# Exploring a minibinder for a HicB family antitoxin

The target is a type II toxin-antitoxin system HicB family antitoxin from Sphingomonadales.

Target sequence: MLSYALRLSGRYDGMVIATIPDVPEARAIGRDDQEACEQALCALEAVLETYQAEGRAFPEPRATGSLTVTTTKYVTLAEA

Starting minibinder: VSAETRRRRAVIEEFLEVIESIIALIARAIERLRRDGNLSPERRRRKIRAAERQLEVLAFLREQLVRTLRKELRDSA

This is the structural model for those sequences.
């Protein structure tokens, strides 16, 4: 289980951009805060799968905030 | 050159960049799902269809933002 801080920013016409400071490639857009958070989880999992495919270490969760996104998907991709 | 106009353009351009990056991530996820032998065919198809629906939404949003950007460029010309 891996958790990262989530930041909601960039608002336009009701749309919200979600970013993950420790994983800058993981970005998402939603029609409200809840949707943006849900999409950010999907983006995080997709980016972390790319990290695993490239043999890169996952970023450390150093950023803090009131919002977090949590994933367990990287465990299913860890095969020797 | 209006600061508000520059800021609004920058926000729209940021949304377009984010949309492009999300589309690329989803396309890669679909390719991984197609090759994933650990999922049942039904689960794989369902996950791919869900990802394809996301691409449809993003394509629509991209079109709307491009139209908005074109309009603002005409109005500020």

Every structure and binding change described here is a computational prediction rather than an observation.

## Step 1: positions 15 and 64

With glutamine in place of the binder's Phe15 and glutamate in place of Gln64, predicted affinity trails that of the starting design. Phe15 nestles against the target's Gly10–Tyr12 loop, Met15, Val16, Ile17 and Ile29, while Gln64 has no lasting contact. The variant has no reliable pose to explain the loss, and it is dropped.

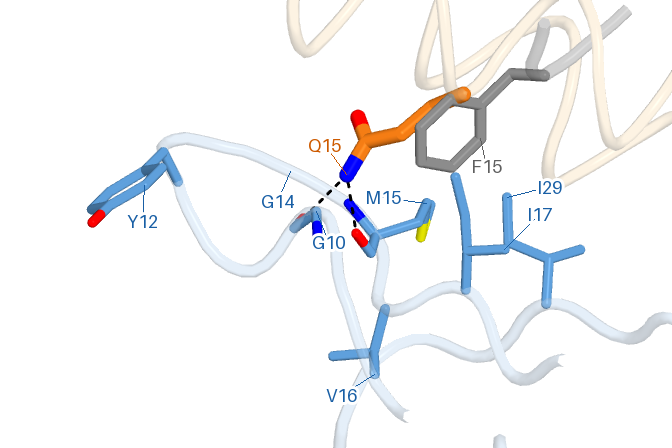
Glutamine replacing Phe15 near target Tyr12, Met15 and Ile17, with the old side chain gray, the new one orange and target residues blue. Dashes in these pictures mark polar contacts in a single prediction; the text counts only contacts that most of the models share.

## Step 2: positions 22 and 57

If glutamate replaces Ile22 and serine replaces Val57, binding is predicted to go up. Ile22 rests on target Arg27 and Ala28. Glu22 keeps the Ala28 contact and hydrogen-bonds to the backbone of target Ile29, which a hydrocarbon side chain cannot do. That bond is the likelier source of the gain, since neither residue at 57 steadily touches the target here. Both mutations carry forward.

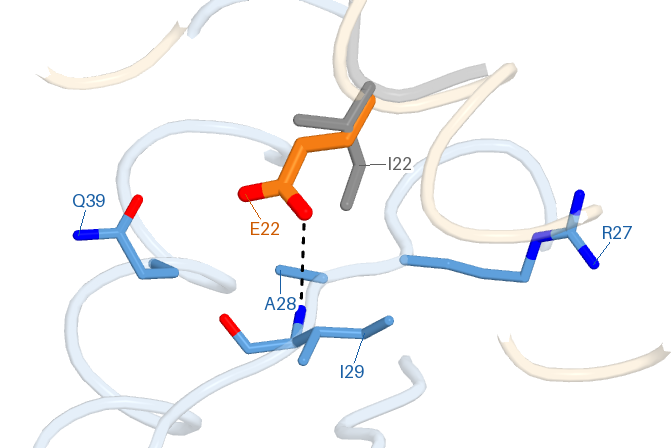
Glutamate replacing Ile22 beside target Arg27, Ala28 and Ile29.

## Step 3: positions 8 and 22

Leucine in place of Arg8 and alanine in place of Glu22 shift predicted binding sharply downward, and are discarded. No dependable pose emerges. Arg8 only grazes target Tyr12, so suspicion falls on alanine, whose methyl group cannot hydrogen-bond to target Ile29.

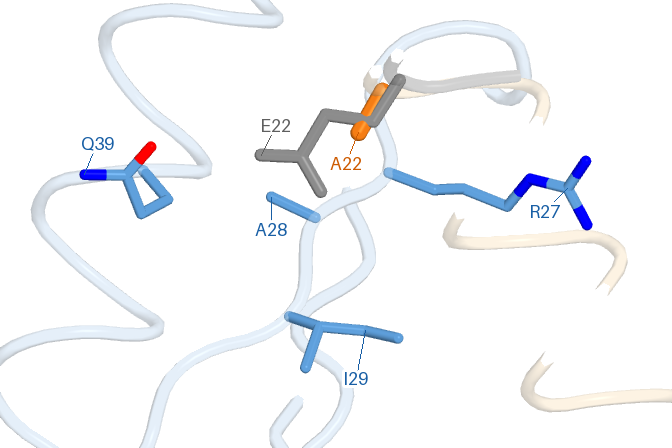
Alanine replacing Glu22, laid onto the earlier pose near target Ala28 and Ile29.

## Step 4: positions 3 and 15

With proline in place of Ala3 and leucine in place of Phe15, computed affinity falls short of the best design so far. Position 3 stays clear of the target. Leu15 retains target Tyr12, Met15, Ile17 and Ile29 but no longer reaches Gly10, Arg11 or Val16. Thinner packing may contribute, as may proline's strain on a helix. Neither mutation stays.

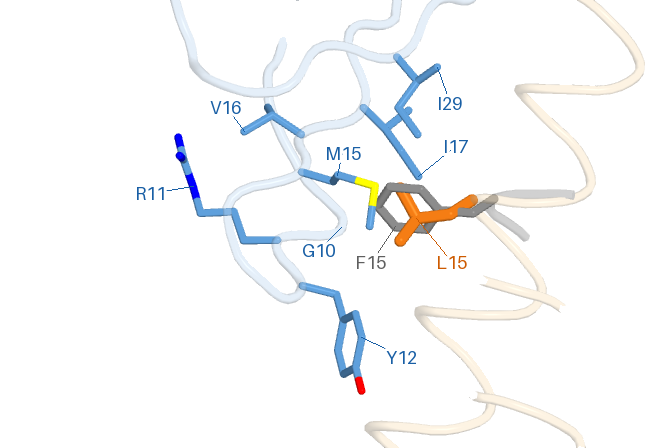
Leucine replacing Phe15 among target Tyr12, Met15, Ile17 and Ile29.

## Step 5: positions 22 and 54

If aspartate replaces Glu22 and alanine replaces Gln54, modelled binding drops steeply, so the pair is rejected. Aspartate has glutamate's charge but is a carbon shorter, and it merely brushes target Arg27, Ala28 and Ile29. Alanine gives up Gln54's hydrogen bond to target Gln39. Both side chains appear too short to bridge the gap.

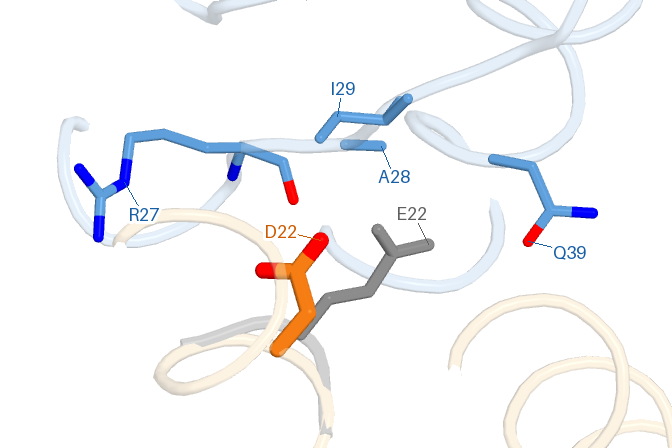
Aspartate replacing Glu22 near target Arg27, Ala28 and Ile29.

## Step 6: positions 17 and 54

Aspartate in place of Glu17 and arginine in place of Gln54 shift predicted binding favorably. Either acid at 17 forms a salt bridge with target Arg27. Arg54 preserves the hydrogen bond to target Gln39, and its long, positive side chain adds a salt bridge with Glu35 and a bond to the Ile29 backbone. Those additions plausibly explain the gain, and both mutations are kept.

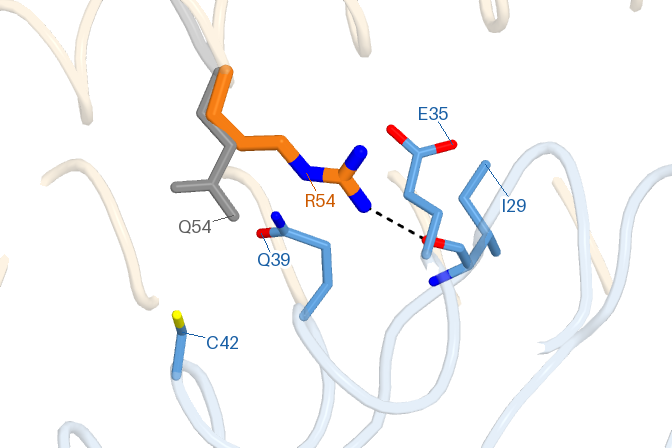
Arginine replacing Gln54 near target Ile29, Glu35 and Gln39.

## Step 7: positions 22 and 32

With isoleucine in place of Glu22 and lysine in place of Arg32, expected affinity is below that of the best design so far. Ile22 touches target Ala28 and Ile29 without the backbone bond, and Arg54 loses its links to target Ile29 and Glu35. Lys32 keeps arginine's salt bridge with target Glu49 but not its hydrogen bond to Thr50. The polar network seems to fray, and both mutations are dropped.

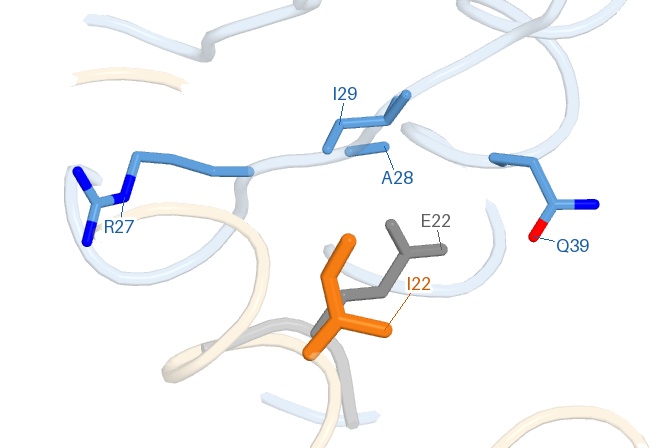
Isoleucine replacing Glu22 beside target Ala28 and Ile29.

## Step 8: positions 15 and 22

If isoleucine replaces Phe15 and arginine replaces Glu22, binding is predicted to go down. Ile15 holds target Met15, Ile17 and Ile29 but misses the Gly10–Tyr12 loop. Arg22 trades the bond to the target's Ile29 backbone for one to Gln39, and also touches Arg27 and Ala43. The new contacts apparently fail to repay the losses, so neither mutation is retained.

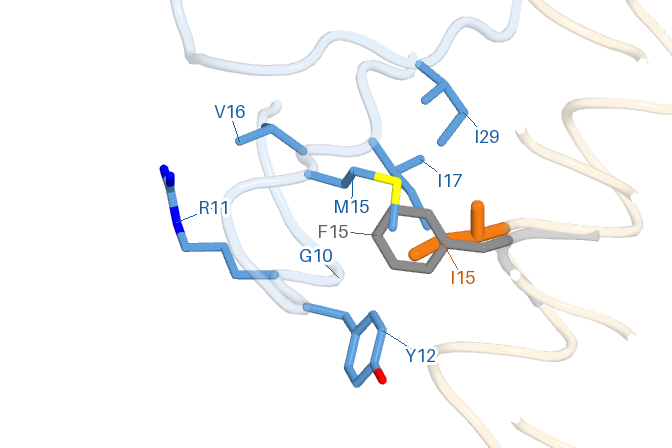
Isoleucine replacing Phe15 near target Met15, Ile17 and Ile29.

## Step 9: positions 14 and 54

Aspartate in place of Glu14 and glutamine in place of Arg54 move computed binding unfavorably. The shorter Asp14 mostly loses touch with target Ile17. Gln54 still bonds to target Gln39, but not to Glu35 or Ile29. Either loss could matter, and the pair is set aside.

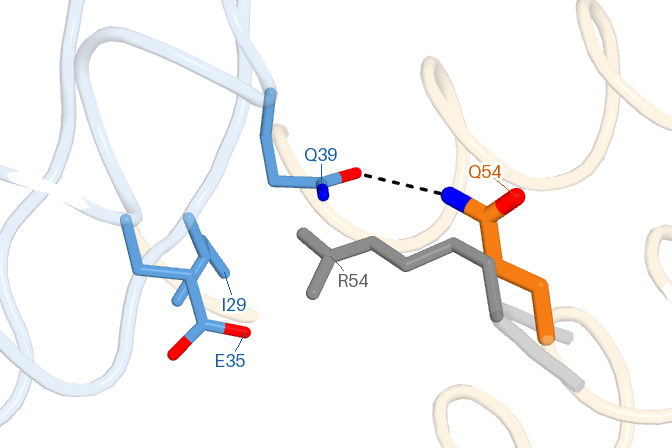
Glutamine replacing Arg54 near target Ile29, Glu35 and Gln39.

## Step 10: positions 15 and 25

With leucine in place of Phe15 and isoleucine in place of Leu25, predicted affinity roughly equals that of the best design so far, which stands. Ile25 covers target Ala43 and Val47 just as leucine does. Leu15 again lets go of target Gly10, Arg11 and Val16, while the binder's Val11 picks up Gly10. An aromatic ring at 15 therefore looks dispensable in this setting.

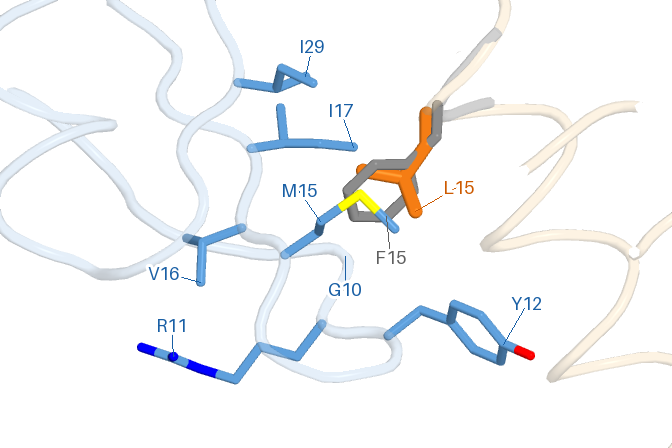
Leucine replacing Phe15 beside target Gly10, Tyr12, Met15 and Ile17.

## Step 11: positions 24 and 54

If proline replaces Ala24 and glutamine replaces Arg54, modelled binding stays about flat, and neither is adopted. Position 24 has no steady target contact. Gln54 lacks the salt bridge with target Glu35, but this time bonds to the Ile29 backbone. New bonds from binder Ser21 to target Arg27 and binder Arg28 to target Thr50 may compensate, so the salt bridge seems optional.

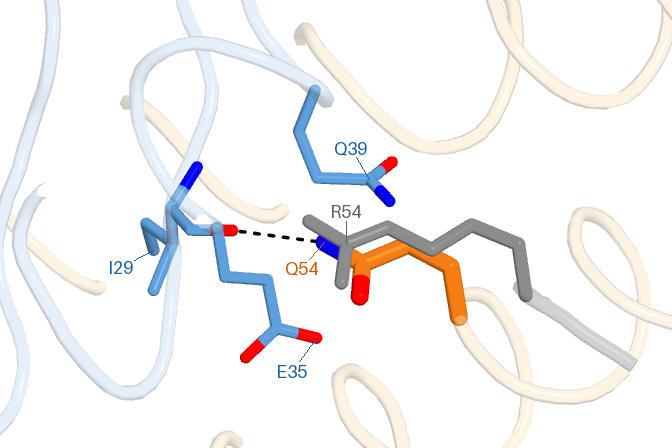
Glutamine replacing Arg54 alongside target Ile29, Glu35 and Gln39.

## Step 12: positions 32 and 54

Proline in place of Arg32 and leucine in place of Arg54 make predicted binding far weaker, and are rejected. Pro32 scarcely meets target Glu49, losing the salt bridge and the bond to Thr50, and it may distort its helix. Leu54 leans on target Gln39 but can form none of arginine's polar links. Removing both sets of bonds probably explains the size of the drop.

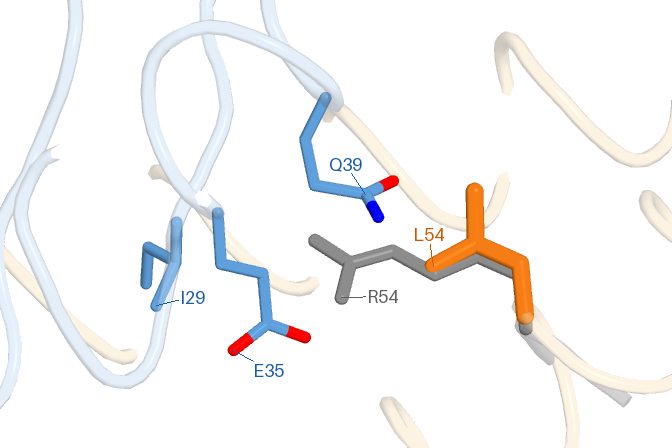
Leucine replacing Arg54 near target Ile29, Glu35 and Gln39.

## Step 13: positions 8 and 12

With tryptophan in place of Arg8 and leucine in place of Ile12, computed affinity trails the best design so far, and both are dropped. Trp8 engages target Tyr12 more than arginine does, and Leu12 maintains contact with it, but the binder's Val11 loses that ring. These contacts do not clearly explain the decline.

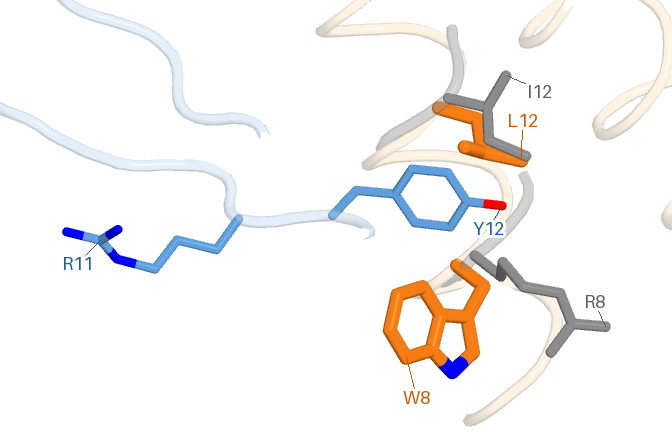
Tryptophan replacing Arg8 and leucine replacing Ile12 near target Arg11 and Tyr12.

## Step 14: positions 25 and 54

If asparagine replaces Leu25 and isoleucine replaces Arg54, binding is expected to fall a long way, so neither stays. No trustworthy pose is found. Chemistry suggests a double mismatch: a polar amide where leucine meets the target's nonpolar Ala43 and Val47, and a hydrocarbon where arginine bonds to Glu35 and Gln39.

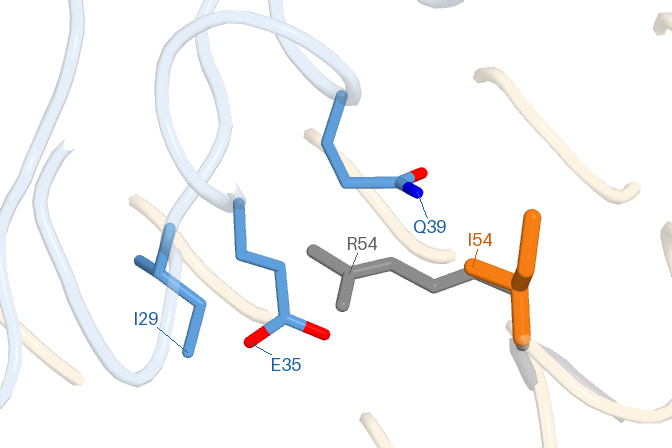
Isoleucine replacing Arg54, laid onto the earlier pose near target Ile29, Glu35 and Gln39.

## Step 15: positions 22 and 68

Glutamine in place of Glu22 and tryptophan in place of Thr68 shift predicted binding downward, and are not kept. Gln22 preserves both the packing on target Ala28 and the Ile29 backbone bond. Threonine hardly reaches target Tyr12, whereas Trp68 spreads over Tyr12, Asp13 and Met15, and binder Leu65 loses Tyr12. The lost charge or the added bulk could be responsible.

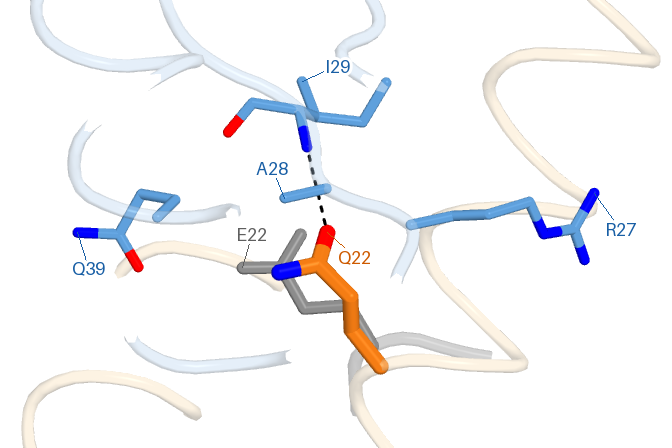
Glutamine replacing Glu22 beside target Ala28 and Ile29.

## Step 16: positions 15 and 61

With glutamine in place of Phe15 and methionine in place of Leu61, predicted affinity exceeds that of the best design so far, and both carry forward. Gln15 still packs against target Ile17 and Ile29, while its amide hydrogen-bonds to the backbone of Gly10, Tyr12 and Met15, where phenylalanine could only pack. Met61 keeps leucine's contacts with target Met15 and Ile29 and extends to Arg31. Binder Gln64 also gains bonds to target Asp13.

The same glutamine fared poorly in step 1, paired with Glu64 in the starting design, so its value probably depends on its neighbors.

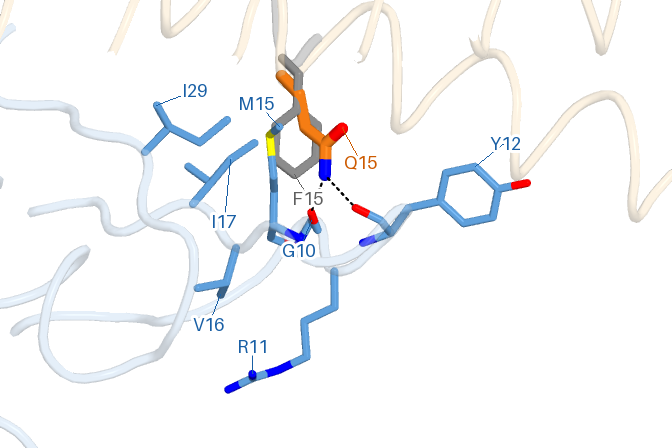
Glutamine replacing Phe15 among target Gly10, Tyr12, Met15, Ile17 and Ile29.

## Step 17: positions 15 and 64

If lysine replaces Gln15 and glutamate replaces Gln64, computed binding holds roughly steady, and the best design so far is unchanged. Lys15 bonds to the backbone of target Gly10 and Met15, though not Tyr12. Glu64 exchanges the bonds to target Asp13 for a salt bridge with Arg31. Gains and losses appear to balance.

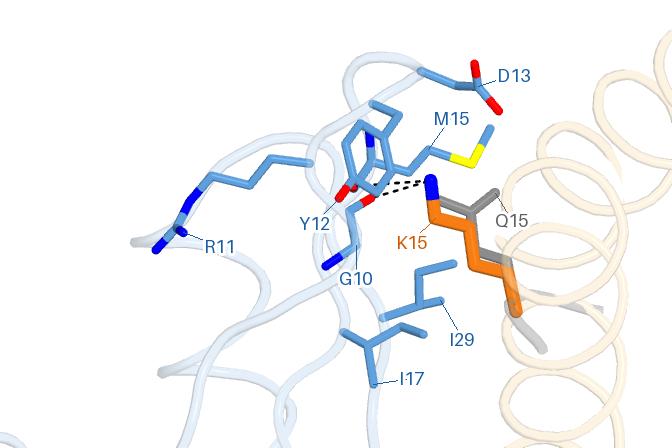
Lysine replacing Gln15 near target Gly10, Tyr12 and Met15.

## Step 18: positions 12 and 18

Phenylalanine in place of Ile12 and aspartate in place of Val18 shift predicted binding steeply downward, and are discarded. The pose is too uncertain to interpret. Val18 sits against target Ile17, Arg27 and Ala28, where burying a charge could be costly, and phenylalanine may crowd target Tyr12, which Ile12 touches.

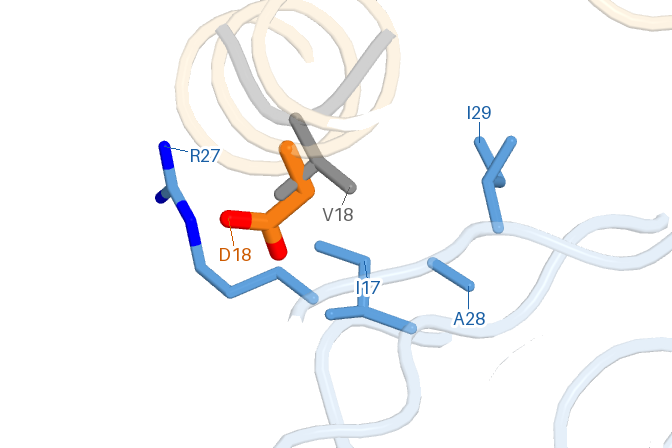
Aspartate replacing Val18, laid onto the earlier pose near target Ile17, Arg27, Ala28 and Ile29.

## What this target wants

The overall best design comes from step 16 and carries Gln15, Asp17, Glu22, Arg54, Ser57 and Met61. It is predicted to bind far better than the start, with a confidently modelled interface.

Final sequence: VSAETRRRRAVIEEQLDVIESEIALIARAIERLRRDGNLSPERRRRKIRAAERRLESLAFMREQLVRTLRKELRDSA

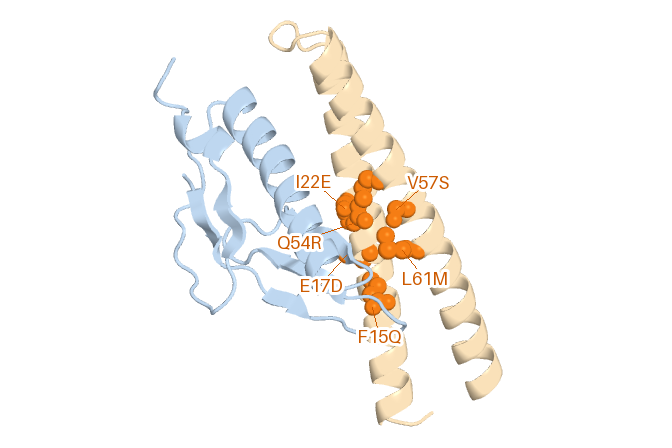
The final complex, with the target pale blue, the binder pale orange and side chains that differ from the start as orange spheres.

Because mutations came in pairs, individual preferences remain inferences. The predictions favor polar side chains long enough to reach the target's backbone. At binder position 22, that means glutamate bonding to target Ile29. At 54, arginine links target Ile29, Glu35 and Gln39, with glutamine sometimes sufficient. At 15, glutamine or lysine can bond to the backbone around target Gly10 and Met15, alongside Met61.

Nonpolar packing supports these bonds: binder Val11 and Ile12 on target Tyr12, Val18 on Ile17, Ile19 on Ile29, and leucine or isoleucine at 25 on Ala43 and Val47. The favored design also has an acid at 17 facing target Arg27, Arg32 reaching Thr50, and Gln64 and Thr68 bonding to Asp13.

The predictions argue against short side chains at 22, purely nonpolar ones at 54, polar ones at 18 or 25, and proline at 32. Extra bulk around target Tyr12 brings no predicted benefit in the combinations tried.